# Changing an antibody Fv against a multi-ubiquitin domain-containing protein

The target, a multi-ubiquitin domain-containing protein from Alphaproteobacteria: MANKPNKPDHIFIDRKKYDWSQDTITGLQIKNLAGVDVANYNVWQDVAGPEDLPIADDQSVDLTQPGVEKFFTGKKTSTEG

The starting Fv: VH: QVQLQESGPGLVAPSQSLSITCTVSGFSLSRSVINWVRQPPGKGLEWLGMILHHGTTYYNSALKSRLSISKDNSKSQVFLKMNSLHTDDTARYYCARDGGILSLYWGQGTTLTVSS VL: DIVLTQSPASLSASVGETVTITCRASGNIDDELAWYQQKQGKSPQLLVYYASNLDDGVPSRFSGSGSGTQYSLKINSLQPEDFGSYYCQHEDETSITFGGGTKLEIK

Predicted starting complex, target first:
């Protein structure tokens, strides 16, 4: 058994740390962990590149490598860019 | 390219106020956390505070009463204000983006000298 | 809050030697530690994130290791351009903490 996988046993949503040891997470699971209104919020994955990646409710995110476990939520609005 | 550029007055008298602007490009300020850090000449790094993506701020408790961080997402600018300057506030001031990997990407910094 | 104790505060070594800098956290930080290099007059530059992952473009002679409360940065085959200051860093929800720094001088 590997002793030090690069994958952490947590994720970050809006800078708050949540226990999460599964290899994947969906946008819906992210919203539920964060306690935000599913219908009125969006989720983005914060990546090192110039654009955050939007995550749909049924979209599964692979968490098996470091630096992929940070997410943000935000309300759906017509002015959100 | 992710870029952060600090600009400030350079020289300020004691008891006056400081205002430094961090102008960013290559990422969305509305989804980013920006930190302010300073470094006195020959000394280590001192964290001053942060502004979260939604505008919530946190400050170094020792400096909290004198600090204010704000931003304008539409201008891609973050502002550091510090009141009641002392000569001990002489330092290089940096803004830094909190990345997706729990680490910082730094601007070039701008030097503030507090002297009469 | 987490306190990072970095040692040594200064270090002198010759080109070609291997050096190790340590960073001890006051509590478990689950590998959430970054290392920075700062050359004289420049901003800090990221070397290592998540304790052991090299940032893009960092020479392979640098390596990070450790777990729990004990972390290390190792520089194999020291080069003239490696002298400067090194800092460890941890962040939590509401703050960022830096180690006190290590000045590396090359003789």
């Amino acid at each position: 058994m590997a002793n030090k996988p690069n994958k952490p046993d947590h994720i970050f949503i809006d800078r708050k740390k949540y226990d999460w040891s599964q290899d994947t997470i969906t946008g819906l699971q992210i919203k539920n962990l964060a306690g935000v209104d599913v219908a009125n919020y969006n989720v983005w994955q914060d990546v090192a590149g110039p654009e955050d990646l939007p995550i749909a409710d049924d979209q599964s995110v692979d968490l098996t490598q470091p630096g992929v476990e940070k997410f943000f939520t935000g309300k759906k609005t017509s002015t959100e860019g | 390219q992710v870029q952060l550029q600090e600009s400030g007055p350079g020289l300020v008298a004691p008891s006056q106020s400081l205002s430094i602007t961090c102008t960013v490009s290559g990422f969305s300020l509305s989804r980013s956390v920006i930190n302010w850090v300073r470094q006195p000449p020959g000394k280590g790094l001192e964290w001053l505070g942060m502004i979260l993506h939604h505008g919530t701020t946190y400050y170094n408790s020792a400096l909290k009463s004198r600090l204010s961080i704000s931003k304008d997402n539409s201008k891609s600018q973050v502002f550091l204000k510090m009141n009641s300057l002392h000569t001990d506030d002489t330092a290089r001031y940096y803004c830094a983006r909190d990345g997706g990997i729990l680490s910082l990407y730094w601007g070039q910094g701008t030097t503030l000298t507090v002297s009469s | 809050d987490i306190v990072l104790t970095q040692s040594p505060a200064s270090l002198s070594a010759s080109v070609g030697e291997t050096v190790t800098i340590t960073c001890r956290a006051s509590g478990n930080i689950d590998d959430e530690l970054a290392w920075y290099q700062q050359k004289q007059g420049k901003s800090p530059q990221l070397l290592v994130y998540y304790a052991s992952n090299l940032d893009d473009g960092v020479p392979s002679r640098f390596s990070g290791s450790g777990s729990g409360t004990q972390y290390s940065l190792k520089i194999n085959s020291l080069q003239p351009e490696d002298f400067g200051s090194y800092y460890c860093q941890h962040e939590d929800e509401t703050s960022i903490t830096f180690g006190g720094g290590t000045k590396l001088e090359i003789k």

Binder residues carry H: for the heavy chain or L: for the light chain, numbered sequentially along each. Target residues have no prefix. All structures and outcomes here were computed, and none was confirmed by experiment.

The starting site mixed charged and aromatic side chains. H:Arg97 formed a salt bridge with Asp46, H:Asp98 with Arg15 and Lys70, and L:Asp30 and L:Glu32 with Lys17. H:Arg31 lay against Trp44, H:His53 against Phe72 and H:Leu102 against Phe12. Each trial changed the best design so far, called the parent.

## Trial 1: H:Val33Lys, H:Gly100Asp, H:Ile101Val

The thing to know about these changes is that they weakened the predicted interaction. H:Val33 had grazed Arg15, H:Gly100 had grazed Asp46, and H:Ile101 had rested on Gly67. The variant could not be placed reliably, but each new charge may have met a like charge on the target.

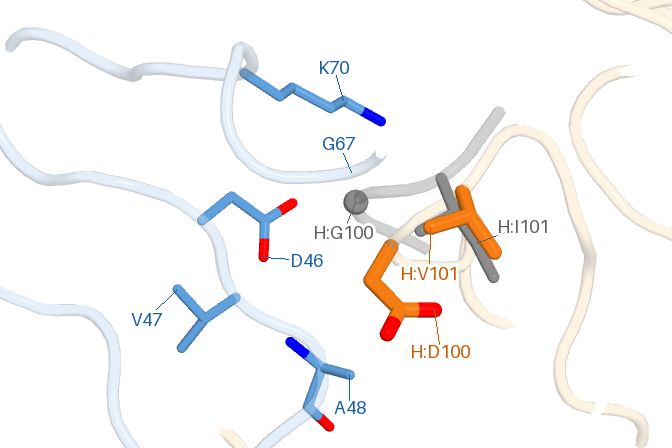
H:Gly100Asp and H:Ile101Val laid onto the parent's pose near Asp46, Gly67 and Lys70, with old side chains gray, new ones orange and target residues blue. The close-ups each come from a single predicted structure, whose polar contacts are dashed; the text counts only contacts that most of the models share.

## Trial 2: H:Arg31Tyr, L:Asn53Asp

This pair hurt predicted binding. H:Arg31 had packed against Trp44, an arrangement that suits arginine's flat, charged tip, while L:Asn53 had only brushed Asn6 and Pro66. No dependable pose emerged to show what the replacements did.

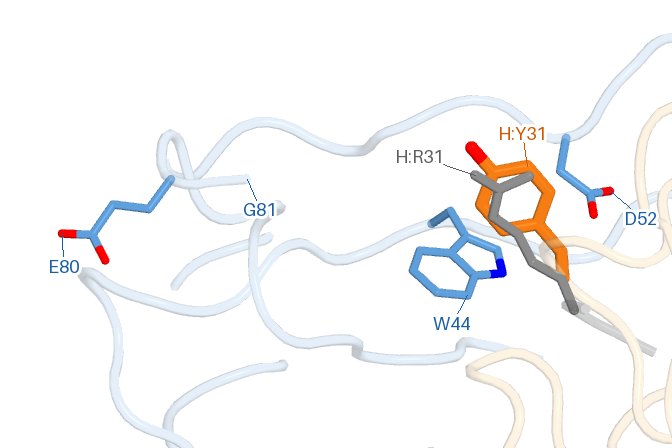
H:Arg31Tyr with Trp44 and Asp52.

## Trial 3: H:Leu52Ile, H:Asp98Pro, H:Ile101Met

Predicted affinity diminished versus the parent. H:Leu52 had leaned on Arg15 and H:Ile101 on Gly67. Proline could not keep the salt bridges of H:Asp98 and would restrict the CDR-H3 backbone, though the uncertain pose left the cause open.

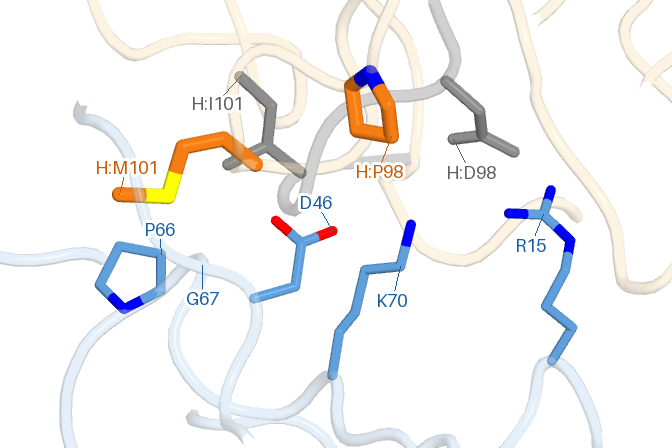
H:Asp98Pro and H:Ile101Met with Arg15, Gly67 and Lys70.

## Trial 4: H:Val33Tyr, H:His53Tyr, L:Ser52Tyr

With these tyrosines, modelled binding came out weaker than the parent's. H:Val33 had been at the edge of Arg15, H:His53 had packed against Phe72, and L:Ser52 had lacked a regular partner. The larger rings may have crowded the interface, but no trustworthy placement confirmed this.

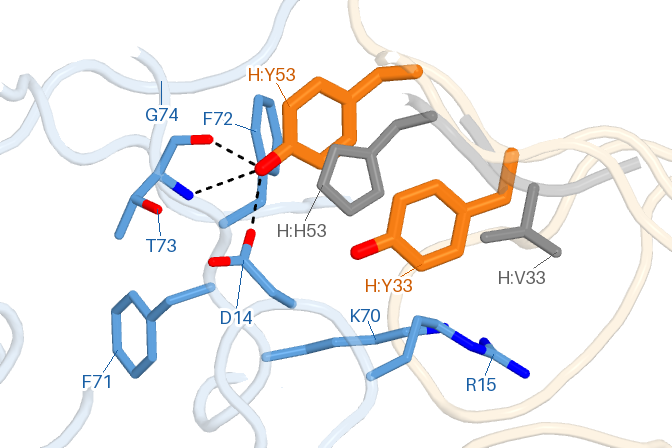
H:His53Tyr and H:Val33Tyr with Arg15 and Phe72.

## Trial 5: H:Arg31Lys, H:Leu102Ile, L:Asp30Tyr

These changes weakened the computed interaction. The first two were chemically mild but reshaped the side chains meeting Trp44 and Phe12. The third removed a charge paired with Lys17. The variant's position was too uncertain to tell which mattered.

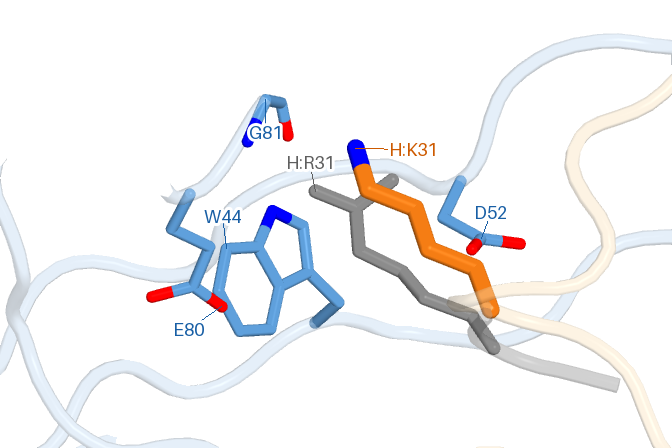
H:Arg31Lys laid onto the parent's pose near Trp44 and Asp52.

## Trial 6: H:His53Ile, L:Asn53Ile

The isoleucines hurt predicted binding. One replaced the ring lying against Phe72, and the other a polar residue skimming Pro66. A branched side chain may have been a poor substitute for the ring, although the new contacts could not be established.

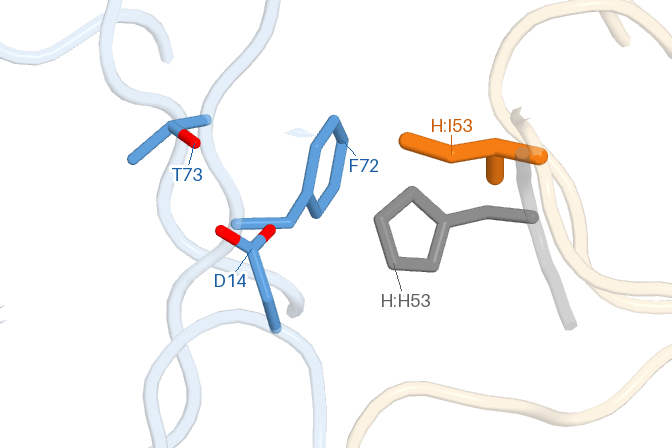
H:His53Ile with Phe72 and Thr73.

## Trial 7: H:His54Glu, H:Ile101Gly

Predicted affinity improved greatly over the parent. In CDR-H2, H:His54 had made no consistent contact. H:Glu54 hydrogen-bonded to Asn42 and Trp44 and packed against Trp44 and Gly74, while neighboring H:His53 also gained Trp44. H:Gly101 only grazed Gly67, where isoleucine had packed.

The contacts suggested that glutamate helped by bringing hydrogen-bond acceptors within reach of the target's donors, but glycine may also have let CDR-H3 settle differently. Both changes were carried forward into the new parent.

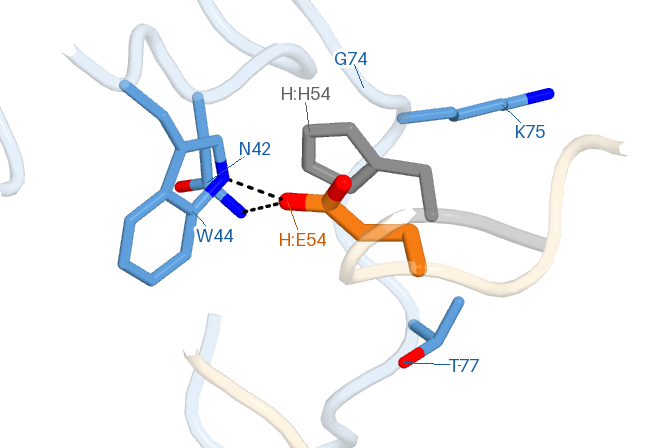
H:His54Glu with Asn42, Trp44 and Gly74, the old binder laid onto the new pose.

## Trial 8: H:Arg31Tyr, H:Tyr58Trp, L:Tyr50Trp

With these changes, predicted binding came out much weaker than the parent's. H:Tyr31 kept arginine's packing on Trp44 and Glu51 and its backbone hydrogen bond with Asp52, but lost Pro54 and offered no positive charge to this acidic loop. H:Trp58 gave up the contact with Arg15. L:Trp50 packed against Pro8 and Glu69, more closely than tyrosine had, which evidently did not compensate.

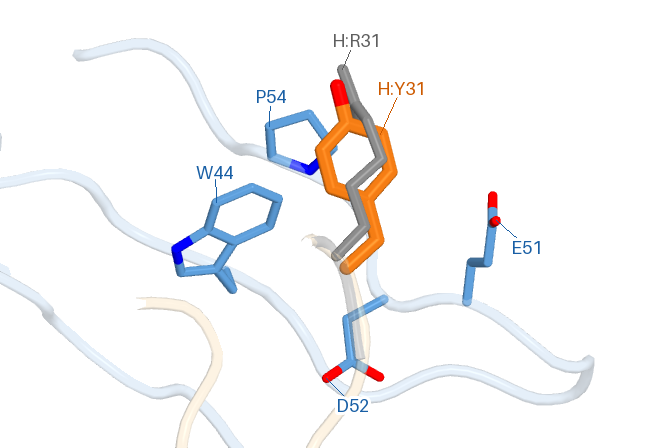
H:Arg31Tyr with Trp44, Glu51, Asp52 and Pro54.

## Trial 9: H:His53Asn, H:Gly100Ser

This pair weakened the modelled interaction. H:His53 had packed against Trp44, Asp52 and Phe72 and hydrogen-bonded to Asp52, whereas asparagine merely brushed Phe72. H:Ser100 lost glycine's backbone hydrogen bond to Asp46. The binder shifted, separating H:Val2 from Pro50 and H:Val33 from Phe72. Histidine probably suited its place by being both flat and polar.

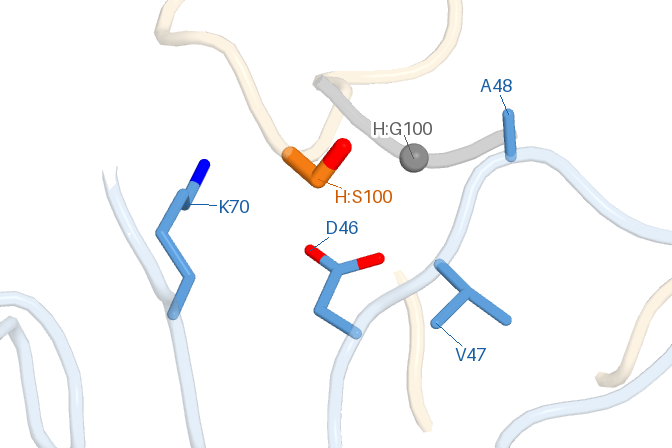
H:Gly100Ser with Asp46, Val47, Ala48 and Lys70.

## Trial 10: H:Phe27Pro, H:Ser28Ile, H:Val33Ala

These CDR-H1 changes badly hurt predicted binding. H:Pro27 lost phenylalanine's packing on Pro50. H:Ile28 touched Asp52 in place of serine's backbone hydrogen bond to Glu51, and H:Ala33 met Arg15 instead of Phe72. The binder moved, gaining other contacts with Arg15 and Lys17 but breaking the H:Asp98 salt bridge to Lys70. CDR-H1 seemed to help fix the whole orientation.

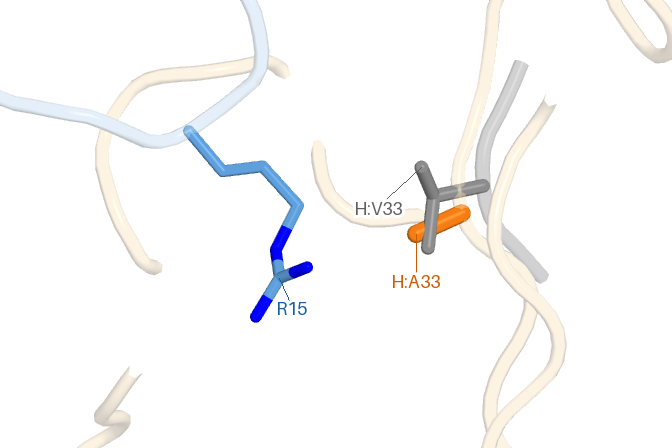
H:Val33Ala with Arg15, the old binder laid onto the new pose.

## Trial 11: H:Asp98Tyr, H:Gly101Tyr, L:Thr94Asp

Predicted affinity rose far above the parent's. H:Asp98 had paired with Lys70 but also sat near the like charge of Asp46. Tyrosine removed that apparent repulsion and packed against Lys70 and Phe72, plausibly a better bargain than the salt bridge. H:Tyr101 restored packing on Gly67, whose lack of a side chain lets a ring approach the backbone.

L:Asp94 only skimmed Arg15, as threonine had, and L:Asp92 lost its backbone hydrogen bond to that residue. No change was tested alone, and all three passed into the new parent.

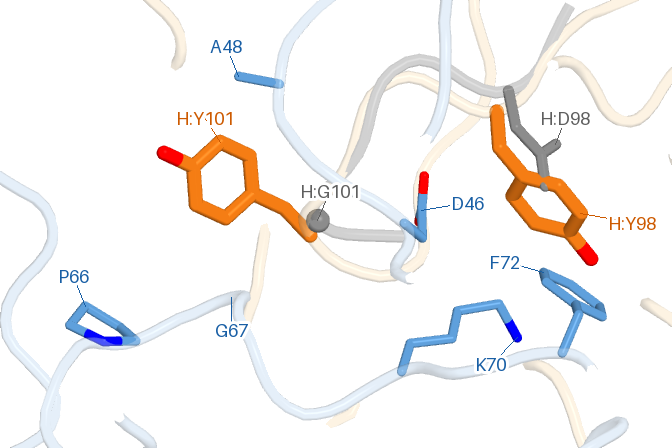
H:Asp98Tyr and H:Gly101Tyr with Asp46, Gly67, Lys70 and Phe72.

## Trial 12: H:Arg31Lys, H:Glu54Leu, H:Gly100Phe

With this set, computed binding came out far weaker than the parent's, and no reliable pose remained. Lysine kept the charge of H:Arg31 but not its flat tip. Leucine could not reproduce glutamate's hydrogen bonds to Asn42 and Trp44. Phenylalanine added bulk where the H:Gly100 backbone had bonded to Asp46 and Val47.

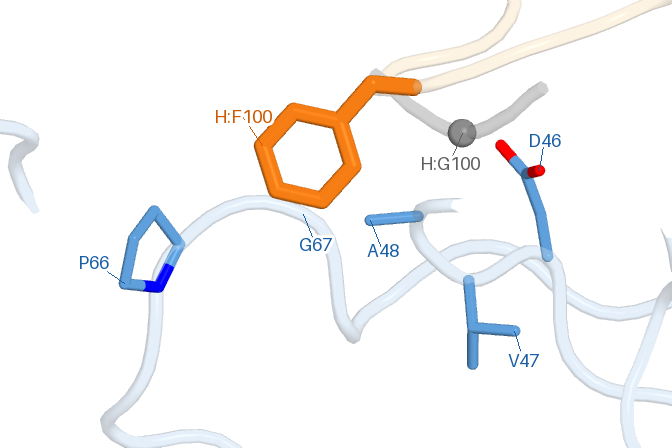
H:Gly100Phe with Asp46, Val47 and Ala48.

## Trial 13: H:Phe27Met, H:Arg31Ser, L:Glu93Lys

These changes sharply weakened the predicted interaction. H:Met27 kept Pro50 but lost Glu51, while H:Ser31 retained arginine's main contacts without its charge. L:Lys93 kept a backbone hydrogen bond to Arg15 but stopped packing on Arg15 and Lys16, perhaps repelled by them. CDR-H3 gained backbone hydrogen bonds to Asp46, but H:Tyr98 left Lys70 and H:Leu102 left Phe12.

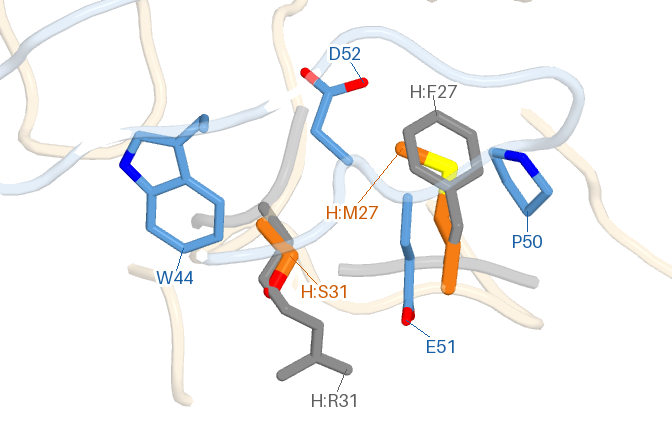
H:Arg31Ser and H:Phe27Met with Trp44, Pro50, Glu51 and Asp52.

## Trial 14: H:Gly99Tyr, L:Tyr50Trp

This pair greatly hurt modelled binding. H:Gly99 had run alongside Asp46 through Gly49, possibly with little room for a side chain. L:Tyr50 had packed on Pro66 and Gly67 and hydrogen-bonded to Glu69. Where the new rings sat could not be determined.

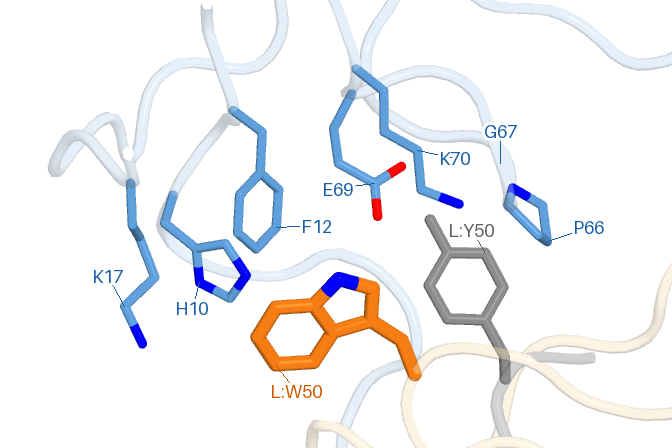
L:Tyr50Trp with Pro66, Gly67 and Glu69.

## Trial 15: H:Phe27Trp, H:Ser28Thr, H:Gly100Leu

Predicted affinity fell below the parent's. H:Trp27 preserved the packing on Pro50 and Glu51, and H:Thr28 added hydrogen bonding to Glu51. H:Leu100, however, traded glycine's backbone hydrogen bonds for packing on Val47 and Ala48. L:Glu32 gained a salt bridge to Lys70, but H:Tyr98 lost that residue and H:Ser32 lost Pro50. Close backbone pairing was probably worth more than the added bulk.

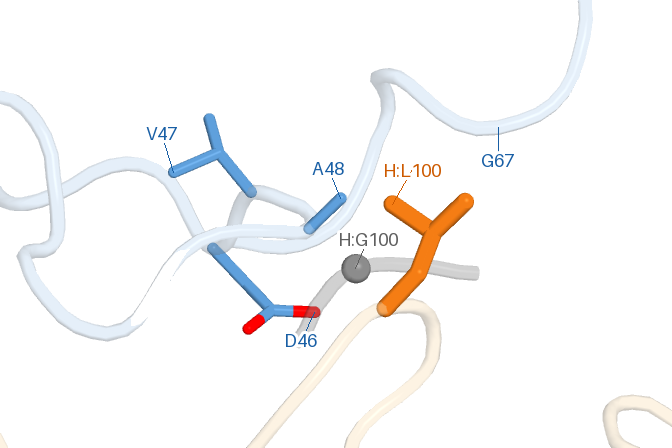
H:Gly100Leu with Asp46, Val47 and Ala48.

## Trial 16: H:Gly99Thr, L:Tyr49Phe

With these changes, expected binding came out much weaker than the parent's, and the placement was uncertain. L:Tyr49, in the framework, had no regular target contact. Suspicion therefore fell on position H:99, where threonine, like tyrosine earlier, may have crowded the stretch around Asp46 or disfavored the loop's shape.

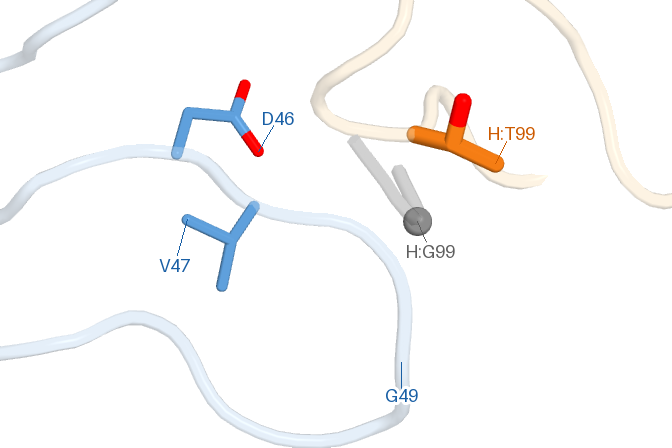
H:Gly99Thr with Asp46, Val47 and Gly49.

## Trial 17: H:Phe27Thr, H:His53Met

This pair greatly weakened the predicted interaction and left no convincing pose. Threonine offered less surface than the ring covering Pro50 and Glu51. Methionine lacked histidine's ring for Trp44 and Phe72 and could not donate its hydrogen bond to Asp52. Either loss could have been responsible.

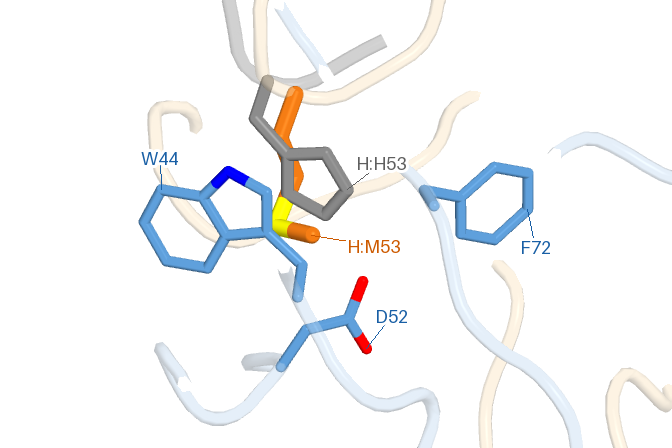
H:His53Met laid onto the parent's pose near Trp44, Asp52 and Phe72.

## Trial 18: H:Phe27Arg, H:Glu54Asp, H:Tyr101Phe

These changes badly hurt computed binding. Arginine put a charge where a ring had met Pro50, aspartate shortened the reach toward Asn42 and Trp44, and phenylalanine removed the hydroxyl from the ring on Gly67. Without a dependable pose, their effects could not be separated.

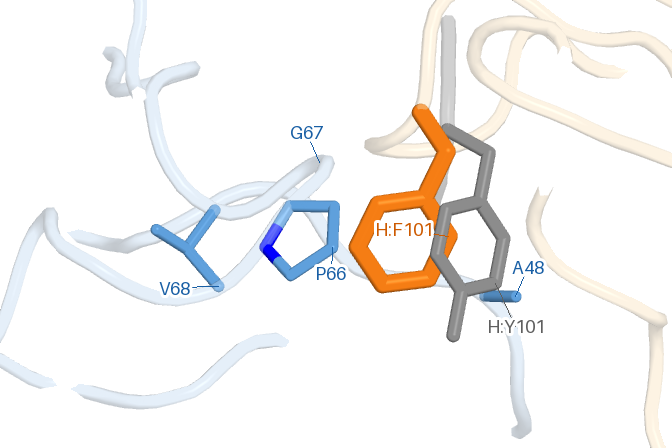
H:Tyr101Phe with Pro66, Gly67 and Val68.

## The final design

The best design came from trial 11 and was predicted to bind far better than the start, with a confidently modelled interface. Its net changes were H:His54Glu, H:Asp98Tyr, H:Ile101Tyr and L:Thr94Asp.

Its sequences: VH: QVQLQESGPGLVAPSQSLSITCTVSGFSLSRSVINWVRQPPGKGLEWLGMILHEGTTYYNSALKSRLSISKDNSKSQVFLKMNSLHTDDTARYYCARYGGYLSLYWGQGTTLTVSS VL: DIVLTQSPASLSASVGETVTITCRASGNIDDELAWYQQKQGKSPQLLVYYASNLDDGVPSRFSGSGSGTQYSLKINSLQPEDFGSYYCQHEDEDSITFGGGTKLEIK

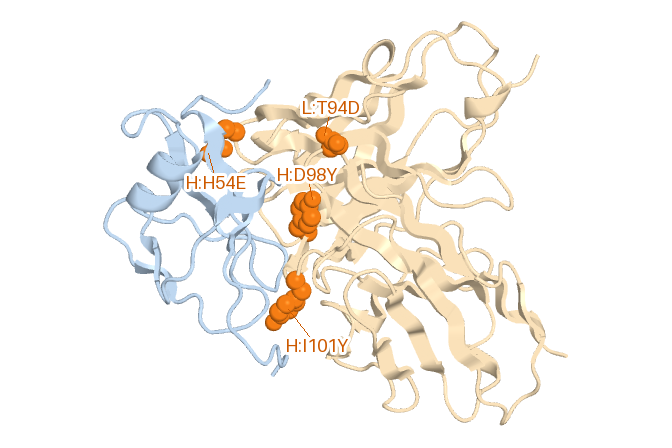
The whole final complex, with the target pale blue, the binder pale orange and side chains that differ from the start as orange spheres.

## What this target wants

The predictions favored a flat, polar histidine at H:53 against Trp44, Asp52 and Phe72, beside a glutamate at H:54 long enough to reach Asn42 and Trp44. Along Pro50 through Asp52, they favored phenylalanine at H:27 for packing and arginine at H:31, whose backbone paired with Asp52.

In CDR-H3, they favored glycines at H:99 and H:100, letting the backbone approach Asp46 and Val47. Flanking tyrosines covered Lys70 and Phe72 from H:98 and Gly67 from H:101, while H:Leu102 met Phe12. The light chain supplied acids for the basic residues: L:Asp30 and L:Glu32 for Lys17, L:Glu91 for Lys70, and L:Glu93 beside Arg15 and Lys16. L:Tyr50 combined packing on Pro66 and Gly67 with a hydrogen bond to Glu69.

The predictions argued against side chains at H:99 or H:100, replacing H:Phe27, H:Arg31 or H:His53, enlarging L:Tyr50, and placing like charges near Asp46 or Arg15. Because changes always came in groups, these preferences are inferences from recurring patterns and contacts.